# Minibinder substitutions against an antitoxin SocA-like Panacea domain

The target was a bacterial antitoxin SocA-like Panacea domain-containing protein.

Target sequence: MKITFDIPWTRYALIAELAKRLDGVNPQFGKTVLEKLVFFLQEIYGIKCGYDFELYSYGPFDSQLLGDLDLVEHWGGVTVLRVNNSFGGYRIQPSEKVDSIVGKAKEFIEDQKTEKALDDLVSNYGAMTARDLELRATTVYVERGLRKKGEYRSKEKICSLVSQIKPKFDFQEIEQAVLELKKRSHIEFTD

Starting binder sequence: MRRFRVALFRGGRIQRYNARVDDDDDDDPASFDEVAARARAQLRRILSRRGPPFSFSIELTDLDR

Computed backbone of the complex, before any changes:
């Protein structure tokens, strides 16, 4: 008897590659930032990673991503460190096997579409704080949900839904994020 | 060839994989328990090979039934 598994080396390689690209770029690159950047790769840039993000109290989330991160750390592709600051959190750094893990999905990582998406992702979102990314990820999630349902999408409707989901953000912050995403064509609405 | 869904449980997390099983003799397919035992042994080999040992369990679902 022979058993063959579909091990998702593309997902592991992507985590390792993001750690490389964000190293020295984002001092808050940890679990939360990783989650939002992978969400953007799937929902903005169309890079199919195989995650199924659902909206939870703290924005889009798929628990498989953190399990994948744990495996990449286990193999020595990254180091995940608890940060001793006023709010805590984690930081992710490339480690000794990072290039070996990227190499497991070389064709995927070196694909022109993937490379362009990663370049644009880092340029637009790579230096953002976890808080700023949470707001923008929630906004994208809301707009995509309305789009999927065929519902009318206005600035006011998107802002209202985001405010209900994330009451810690004030109206000005939400409106600024909505307009920024619209200007980049990362969300769409009629006004 | 038989198809299975594998749910791997580790550290309070769930990883999902698909498995394809090719029996040596189509007229004498391995039992569900034999497939589960072999799948667990192979996944341990693939996933923990170059790192420290870790514990996990699996739940196997036959996709052809």
């Amino acid at each position: 008897m022979k058993i063959t598994f579909d091990i998702p080396w593309t997902r592991y390689a992507l985590i390792a590659e993001l750690a490389k690209r964000l190293d020295g770029v984002n001092p808050q690159f940890g679990k939360t930032v990783l989650e939002k950047l992978v969400f953007f790769l799937q929902e903005i840039y169309g890079i199919k990673c195989g995650y199924d993000f659902e909206l939870y109290s703290y924005g889009p989330f798929d628990s498989q991503l953190l399990g994948d991160l744990d495996l990449v750390e286990h193999w020595g592709g990254v180091t995940v460190l608890r940060v001793n600051n006023s709010f805590g959190g984690y930081r992710i750094q490339p480690s000794e096997k990072v290039d070996s893990i990227v190499g497991k999905a070389k064709e995927f990582i070196e694909d022109q579409k993937t490379e362009k998406a990663l370049d644009d992702l880092v340029s637009n979102y790579g230096a953002m704080t976890a808080r700023d990314l949470e707001l923008r990820a929630t906004t994208v999630y809301v707009e995509r949900g309305l789009r999927k349902k065929g519902e009318y999408r206005s600035k006011e409707k998107i802002c209202s839904l985001v405010s209900q989901i994330k009451p810690k953000f004030d109206f000005q912050e939400i409106e600024q994020a909505v307009l920024e995403l619209k200007k980049r064509s990362h969300i769409e609405f009629t006004d | 060839m038989r198809r299975f869904r594998v749910a791997l449980f580790r550290g309070g997390r769930i990883q999902r994989y698909n498995a394809r099983v090719d029996d040596d003799d189509d007229d004498d397919p391995a039992s569900f328990d034999e497939v589960a035992a072999r799948a667990r042994a192979q996944l341990r080999r693939i996933l923990s090979r170059r790192g420290p040992p870790f514990s996990f369990s699996i739940e196997l679902t036959d996709l052809d039934r």

All structures and binding effects described here were computed, not observed in experiments.

## Q15R/R16Y

In the binder's second strand, Gln15 lay against target Gly67 and hydrogen-bonded to Asp68, while the Arg16 backbone bonded to target Gln64. The mutant was a poorer predicted binder than the starting design, which remained the current lead. Both hydrogen bonds disappeared. Arginine may have been too long to meet Asp68 properly, despite its complementary charge.

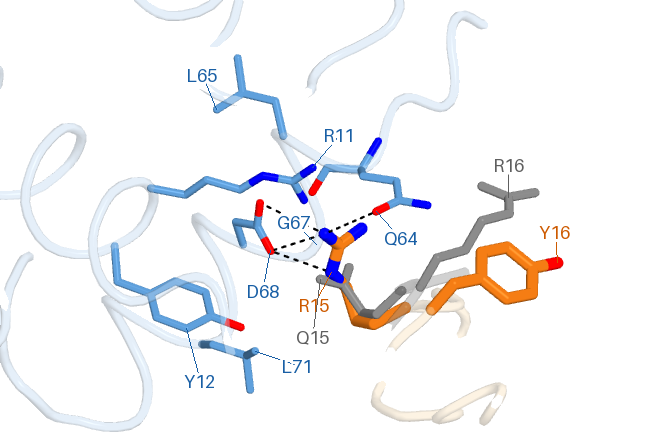
Q15R/R16Y near target Gln64, Gly67 and Asp68, with old side chains gray, new ones orange and target residues blue. Each close-up shows one of several predicted models, with close polar atoms joined by dashes; the text follows the consensus of the predictions, so the two can differ.

## I14S/Y17R

On the same strand, Ile14 grazed target Gln64, and Tyr17 rested on target Ile7 and Pro8 while hydrogen-bonding to Tyr12. This pair made a far poorer predicted binder, with no reliable placement on the target. Replacing an aromatic ring with a charge beside nonpolar residues was a plausible cause, though Ser14 could have contributed.

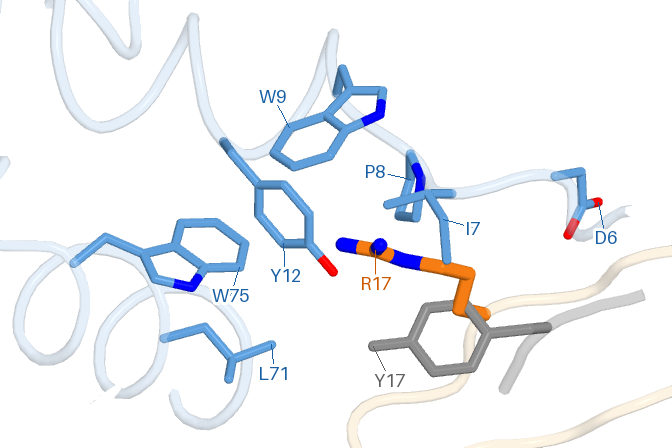
Y17R laid onto the earlier pose, near target Ile7, Pro8 and Tyr12.

## R16D/S48L

Binder Arg16 reached target Gln64 through its backbone, and Ser48, in the helix, brushed target His74. As a predicted binder the mutant was about level with the current lead, which was retained. Neither new residue held a steady contact. Binder Arg13 lost its salt bridge to target Asp70 but also its proximity to positively charged Lys31, effects that may have offset each other.

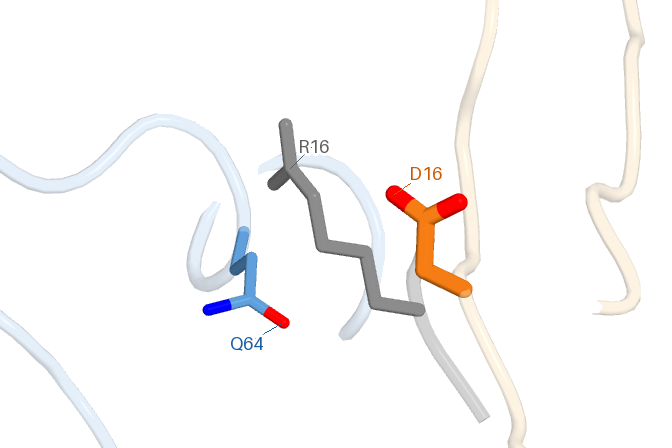
R16D beside target Gln64.

## D22N/I46F

Binder Asp22 paired backbone to backbone with target Lys2, and helix residue Ile46 sat against target Phe5 and Ile7. The result was a poorer predicted binder and was dropped. Phe46 kept Ile7 and reached target Trp9 and Trp75 but left Phe5, while Asn22 lost its pairing. The larger ring may have disturbed the alignment of the neighboring strands.

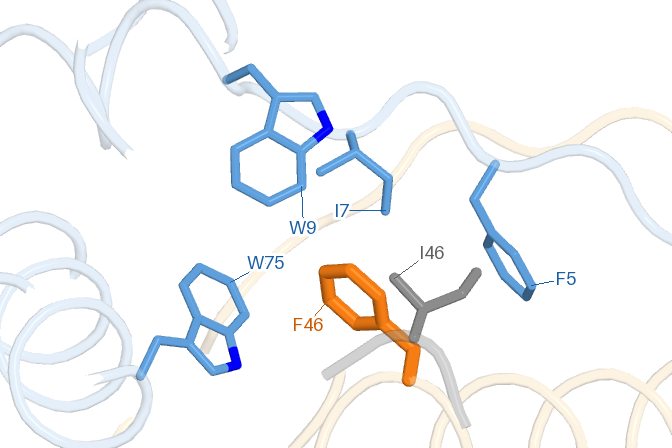
I46F among target Phe5, Ile7, Trp9 and Trp75.

## Q42R/S48M

In the binder's helix, Gln42 bonded to the backbone of target Ile3 and touched Phe5, while Ser48 skimmed target His74. The mutant was neither a better nor a poorer predicted binder and was not kept. Arg42 lay along Ile3 and Phe5 without the hydrogen bond, and Met48 found no steady partner. Arginine's hydrocarbon stem probably supplied adequate cover.

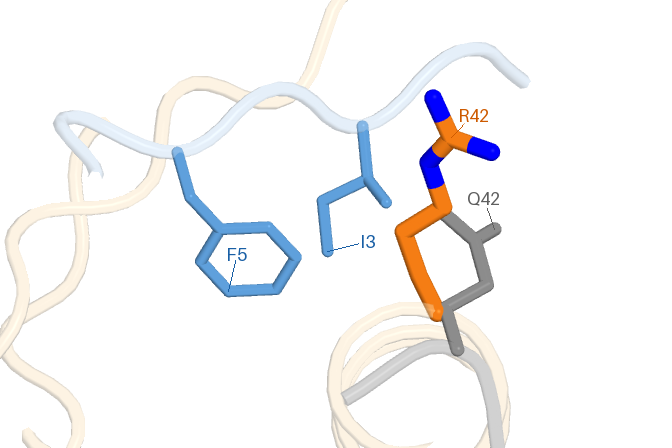
Q42R beside target Ile3 and Phe5.

## N18L/E34K

Binder Asn18 bonded to target Asp6 through both backbone and side chain, whereas Glu34, in the helix, hardly met target Met1. An equivalent predicted binder resulted, leaving the current lead in place. Leu18 preserved the backbone pairing, Lys34 stayed peripheral, and binder Arg20 gained a salt bridge to Asp6. That bridge may have compensated for the lost hydrogen bonds.

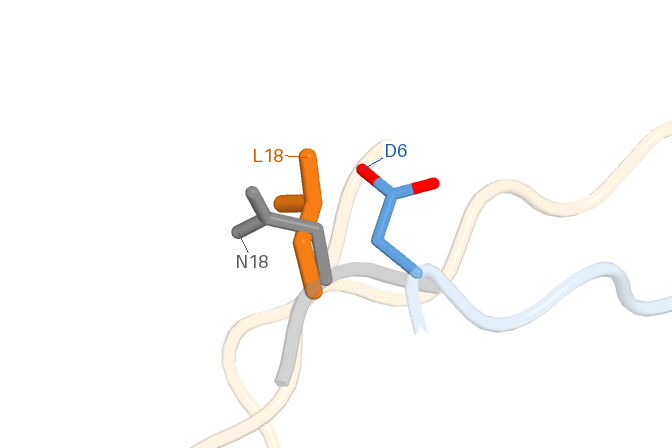
N18L beside target Asp6.

## P29E/A30S

In the loop before the binder's helix, Pro29 had no steady contact and Ala30 touched target Met1. The mutant was a comparable predicted binder and was not adopted. Glu29 made no lasting contact and Ser30 only grazed Met1, suggesting that this loop contributed little.

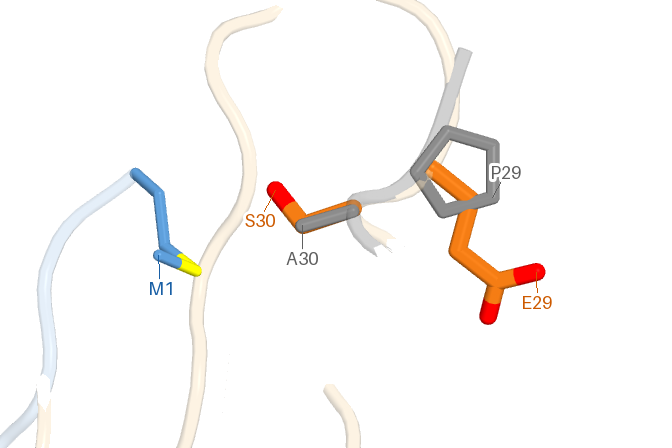
P29E/A30S near target Met1.

## R13H/D22E

Binder Arg13 lay against target Leu66 and Gly67 and formed a salt bridge with Asp70, but sat close to Lys31. Binder Asp22 paired with the backbone of target Lys2. This mutant was a better predicted binder and became the current lead, carrying both substitutions forward.

His13 fitted against Leu66, Gly67 and Asp70, Glu22 kept the pairing, and binder Arg10 took over the salt bridge. Mostly neutral histidine probably relieved repulsion from Lys31, although neither substitution was tested alone.

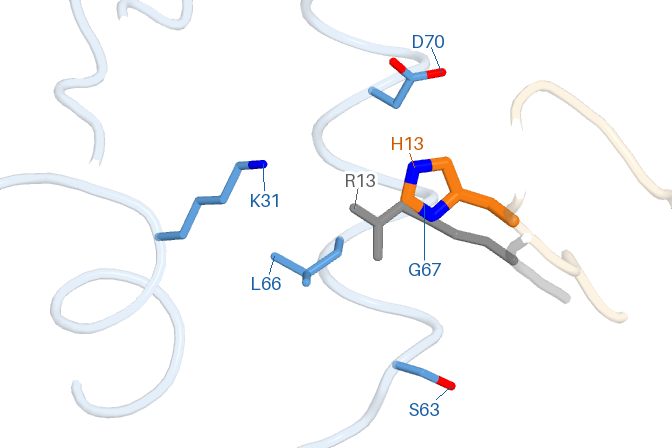
R13H among target Lys31, Leu66, Gly67 and Asp70.

## Y17W/E34V

Binder Tyr17 covered target Ile7 and Pro8 and bonded to Tyr12, while Glu34 lay at the fringe of target Met1. The mutant matched the current lead as a predicted binder without replacing it. Trp17 retained those contacts and added target Phe5 and Trp75, and Val34 remained marginal. The binder's backbone at positions 16 and 18 lost some hydrogen bonding, perhaps the price of accommodating a larger ring.

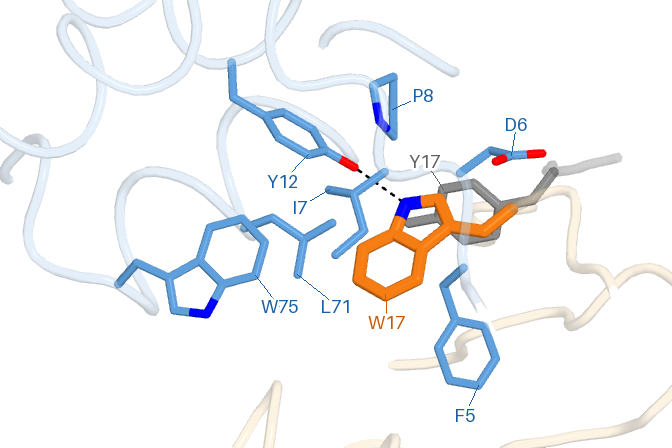
Y17W among target Phe5, Ile7, Pro8, Tyr12 and Trp75.

## R10Y/D23Y

Arg10, in the binder's first strand, formed a salt bridge with target Asp70, bonded to His74 and touched Leu71. Loop residue Asp23 grazed target Met1. Together the substitutions gave a poorer predicted binder and were discarded. Tyr10 lay against Asp70 and Leu71 and bonded to the target's Gly67 backbone, and Tyr23 settled on Met1. These contacts apparently could not replace the charge pair and the His74 bond.

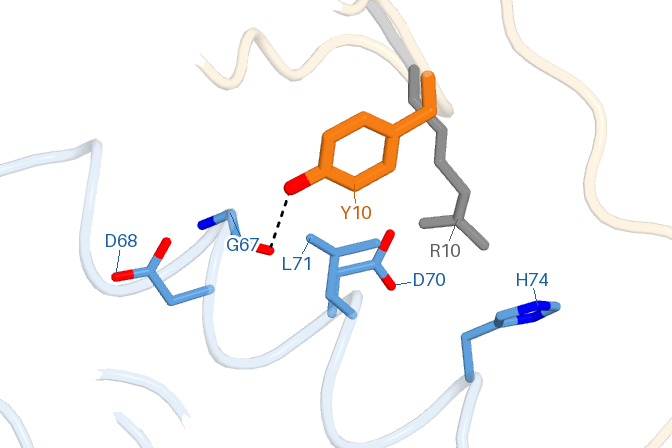
R10Y near target Gly67, Asp70, Leu71 and His74.

## R10A/D26P

Binder Arg10 engaged target Asp70, Leu71 and His74, whereas loop residue Asp26 had no steady partner. The mutant was a poorer predicted binder than the current lead, which stood. Neither Ala10 nor Pro26 held a contact, although binder His13 gained a hydrogen bond to Asp70. Two different replacements now pointed to the value of arginine at position 10, though each came with a second substitution.

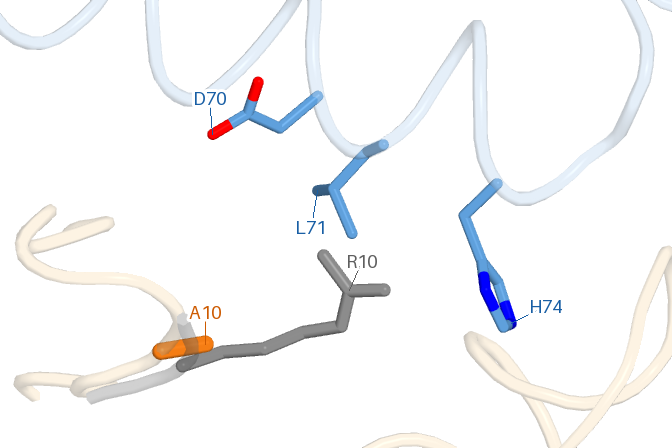
R10A near target Asp70, Leu71 and His74.

## I14V/Q15N

Binder Ile14 brushed target Gln64, and Gln15 touched target Gly67 and bonded to Asp68. Shortening both gave an equally good predicted binder, which was not kept. Val14 stayed peripheral and Asn15 reproduced both glutamine contacts, suggesting that the amide mattered more than its exact reach.

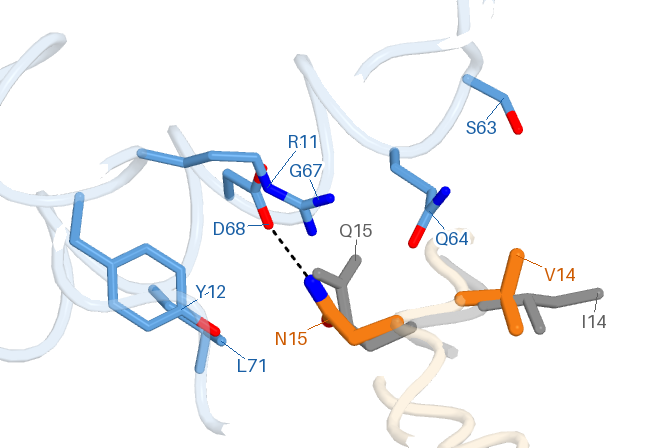
I14V/Q15N near target Gln64, Gly67 and Asp68.

## R20E/I46L

Binder Arg20 paired with the backbone of target Thr4, and Ile46 rested on target Phe5 and Ile7. The mutant was much the same as a predicted binder, so the current lead stayed. Glu20 kept the pairing despite the reversed charge, as would be expected of a backbone interaction. Leu46 only grazed Ile7, implying that close packing here was dispensable.

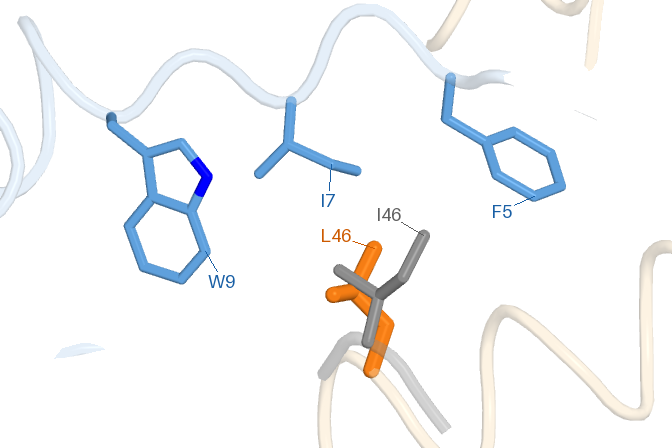
I46L near target Phe5, Ile7 and Trp9.

## G11R/F54L

Gly11, in the turn between the binder's first two strands, had no steady contact, and loop residue Phe54 leaned on target His74. A better predicted binder emerged and became the current lead, with both substitutions added to R13H/D22E.

Arg11 joined Arg10 in forming a salt bridge with target Asp70. Leu54 touched both His74 and target Leu71, which Arg10 released. The added charge pairing, the nonpolar fit or both could explain the gain.

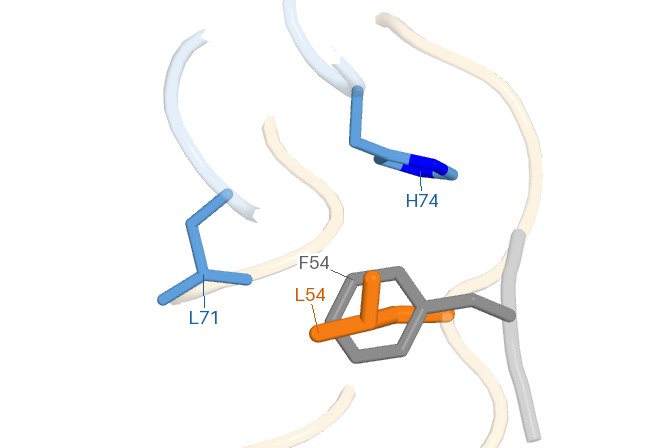
F54L beside target Leu71 and His74.

## Y17H/V21T

Binder Tyr17 contacted target Ile7, Pro8 and Tyr12, and Val21, farther along the strand, lay against target Met1 and Ile3. The mutant was a far poorer predicted binder, and its position on the target was uncertain. Both substitutions made nonpolar contacts more polar, so either could have been responsible. With the arginine and tryptophan mutants, this suggested that position 17 needed a large aromatic side chain.

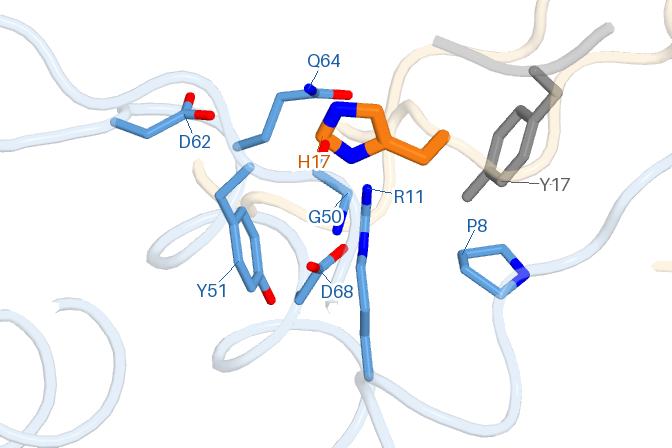
Y17H laid onto the earlier pose, with target residues including Pro8, Gln64 and Asp68.

## R20V/V35A

Binder Arg20 paired with target Thr4, while Val35, in the helix, lightly touched target Met1 and Ile3. This combination was a poorer predicted binder and was set aside. Val20 kept the pairing and Ala35 the light contacts, but binder Ala30 lost its contact with Met1, and Arg38 its bond to Met1 and contact with Ile3. Since position 20 had tolerated glutamate, looser helix packing around alanine was a plausible, unproven cause.

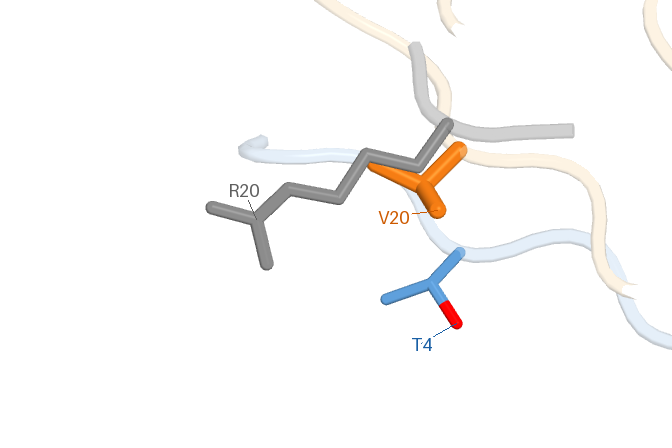
R20V beside target Thr4.

## Q15K/N18R

Binder Gln15 bonded to target Asp68, and Asn18 bonded to target Asp6 through backbone and side chain. The mutant proved a poorer predicted binder, leaving the current lead unchanged. Lys15 touched target Gly67 and Leu71 but missed Asp68, and Arg18 kept the backbone bonds without forming a salt bridge. As position 18 had tolerated leucine, losing the amide at 15 seemed the likelier cause, echoing Q15R.

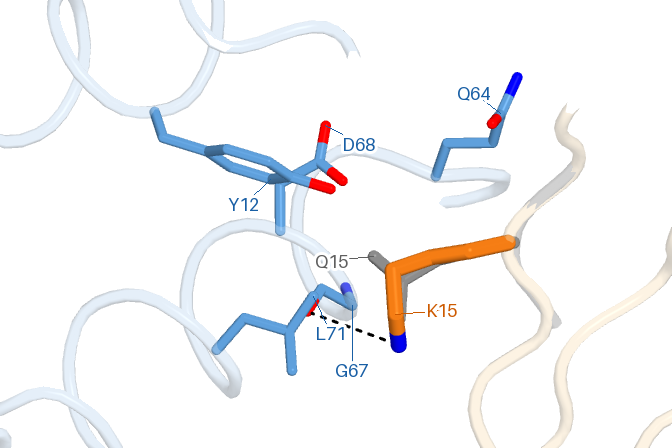
Q15K near target Gly67, Asp68 and Leu71.

## A39I/P52K

Ala39, in the binder's helix, touched target Phe5, and the backbone of loop residue Pro52 bonded to target His74. The mutant was a similar predicted binder to the current lead and was not adopted. Ile39 additionally reached target Ile3, and Lys52 kept the bond while resting on His74. Contacts lost by binder Ala30, Arg38 and Ile46 may have canceled these gains.

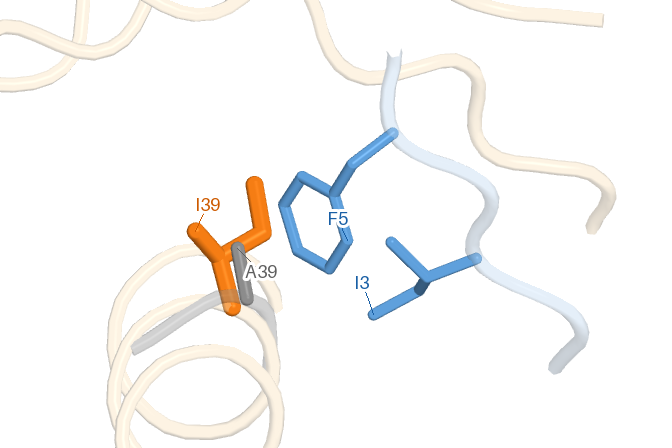
A39I beside target Ile3 and Phe5.

## The final design

The best design carried G11R/R13H/D22E/F54L. It was a better predicted binder than the starting design, and its interface was modelled with confidence.

Final binder sequence: MRRFRVALFRRGHIQRYNARVEDDDDDDPASFDEVAARARAQLRRILSRRGPPLSFSIELTDLDR

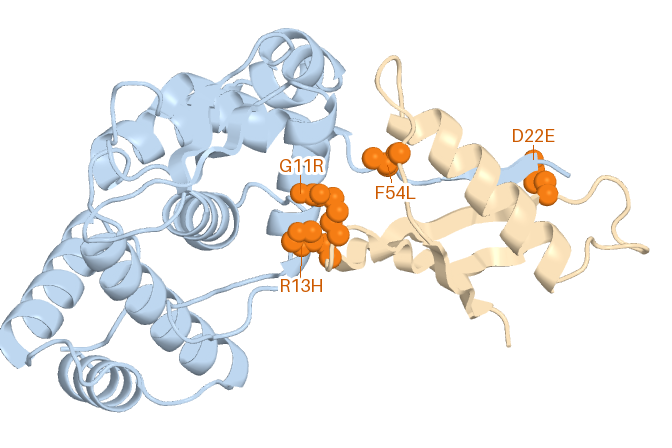
The whole final complex, with the target pale blue, the binder pale orange and side chains that differ from the start shown as orange spheres.

## What the target wants from a binder

The predictions favored a binder strand whose positions 18, 20 and 22 paired with the backbone of target Asp6, Thr4 and Lys2, with some freedom in their side chains. Beside it, binder Ala19, Val21 and helix positions 38, 39, 42, 43 and 46 covered nonpolar target Met1, Ile3, Phe5 and Ile7. Binder position 17 did best with tyrosine or tryptophan, able to cover target Ile7 and Pro8 and bond to Tyr12.

Along the target's helix, the predictions favored arginines at binder positions 10 and 11 for Asp70, histidine at 13 near Lys31, an amide at 15 for Asp68, and leucine at 54 against Leu71 and His74.

They argued against long basic side chains at binder position 15, arginine or histidine at 17, and removing Arg10, with weaker warnings about alanine at 35, threonine at 21 and phenylalanine at 46. Because every mutant carried paired substitutions, these preferences remained inferences, and extra contacts alone often brought no predicted gain.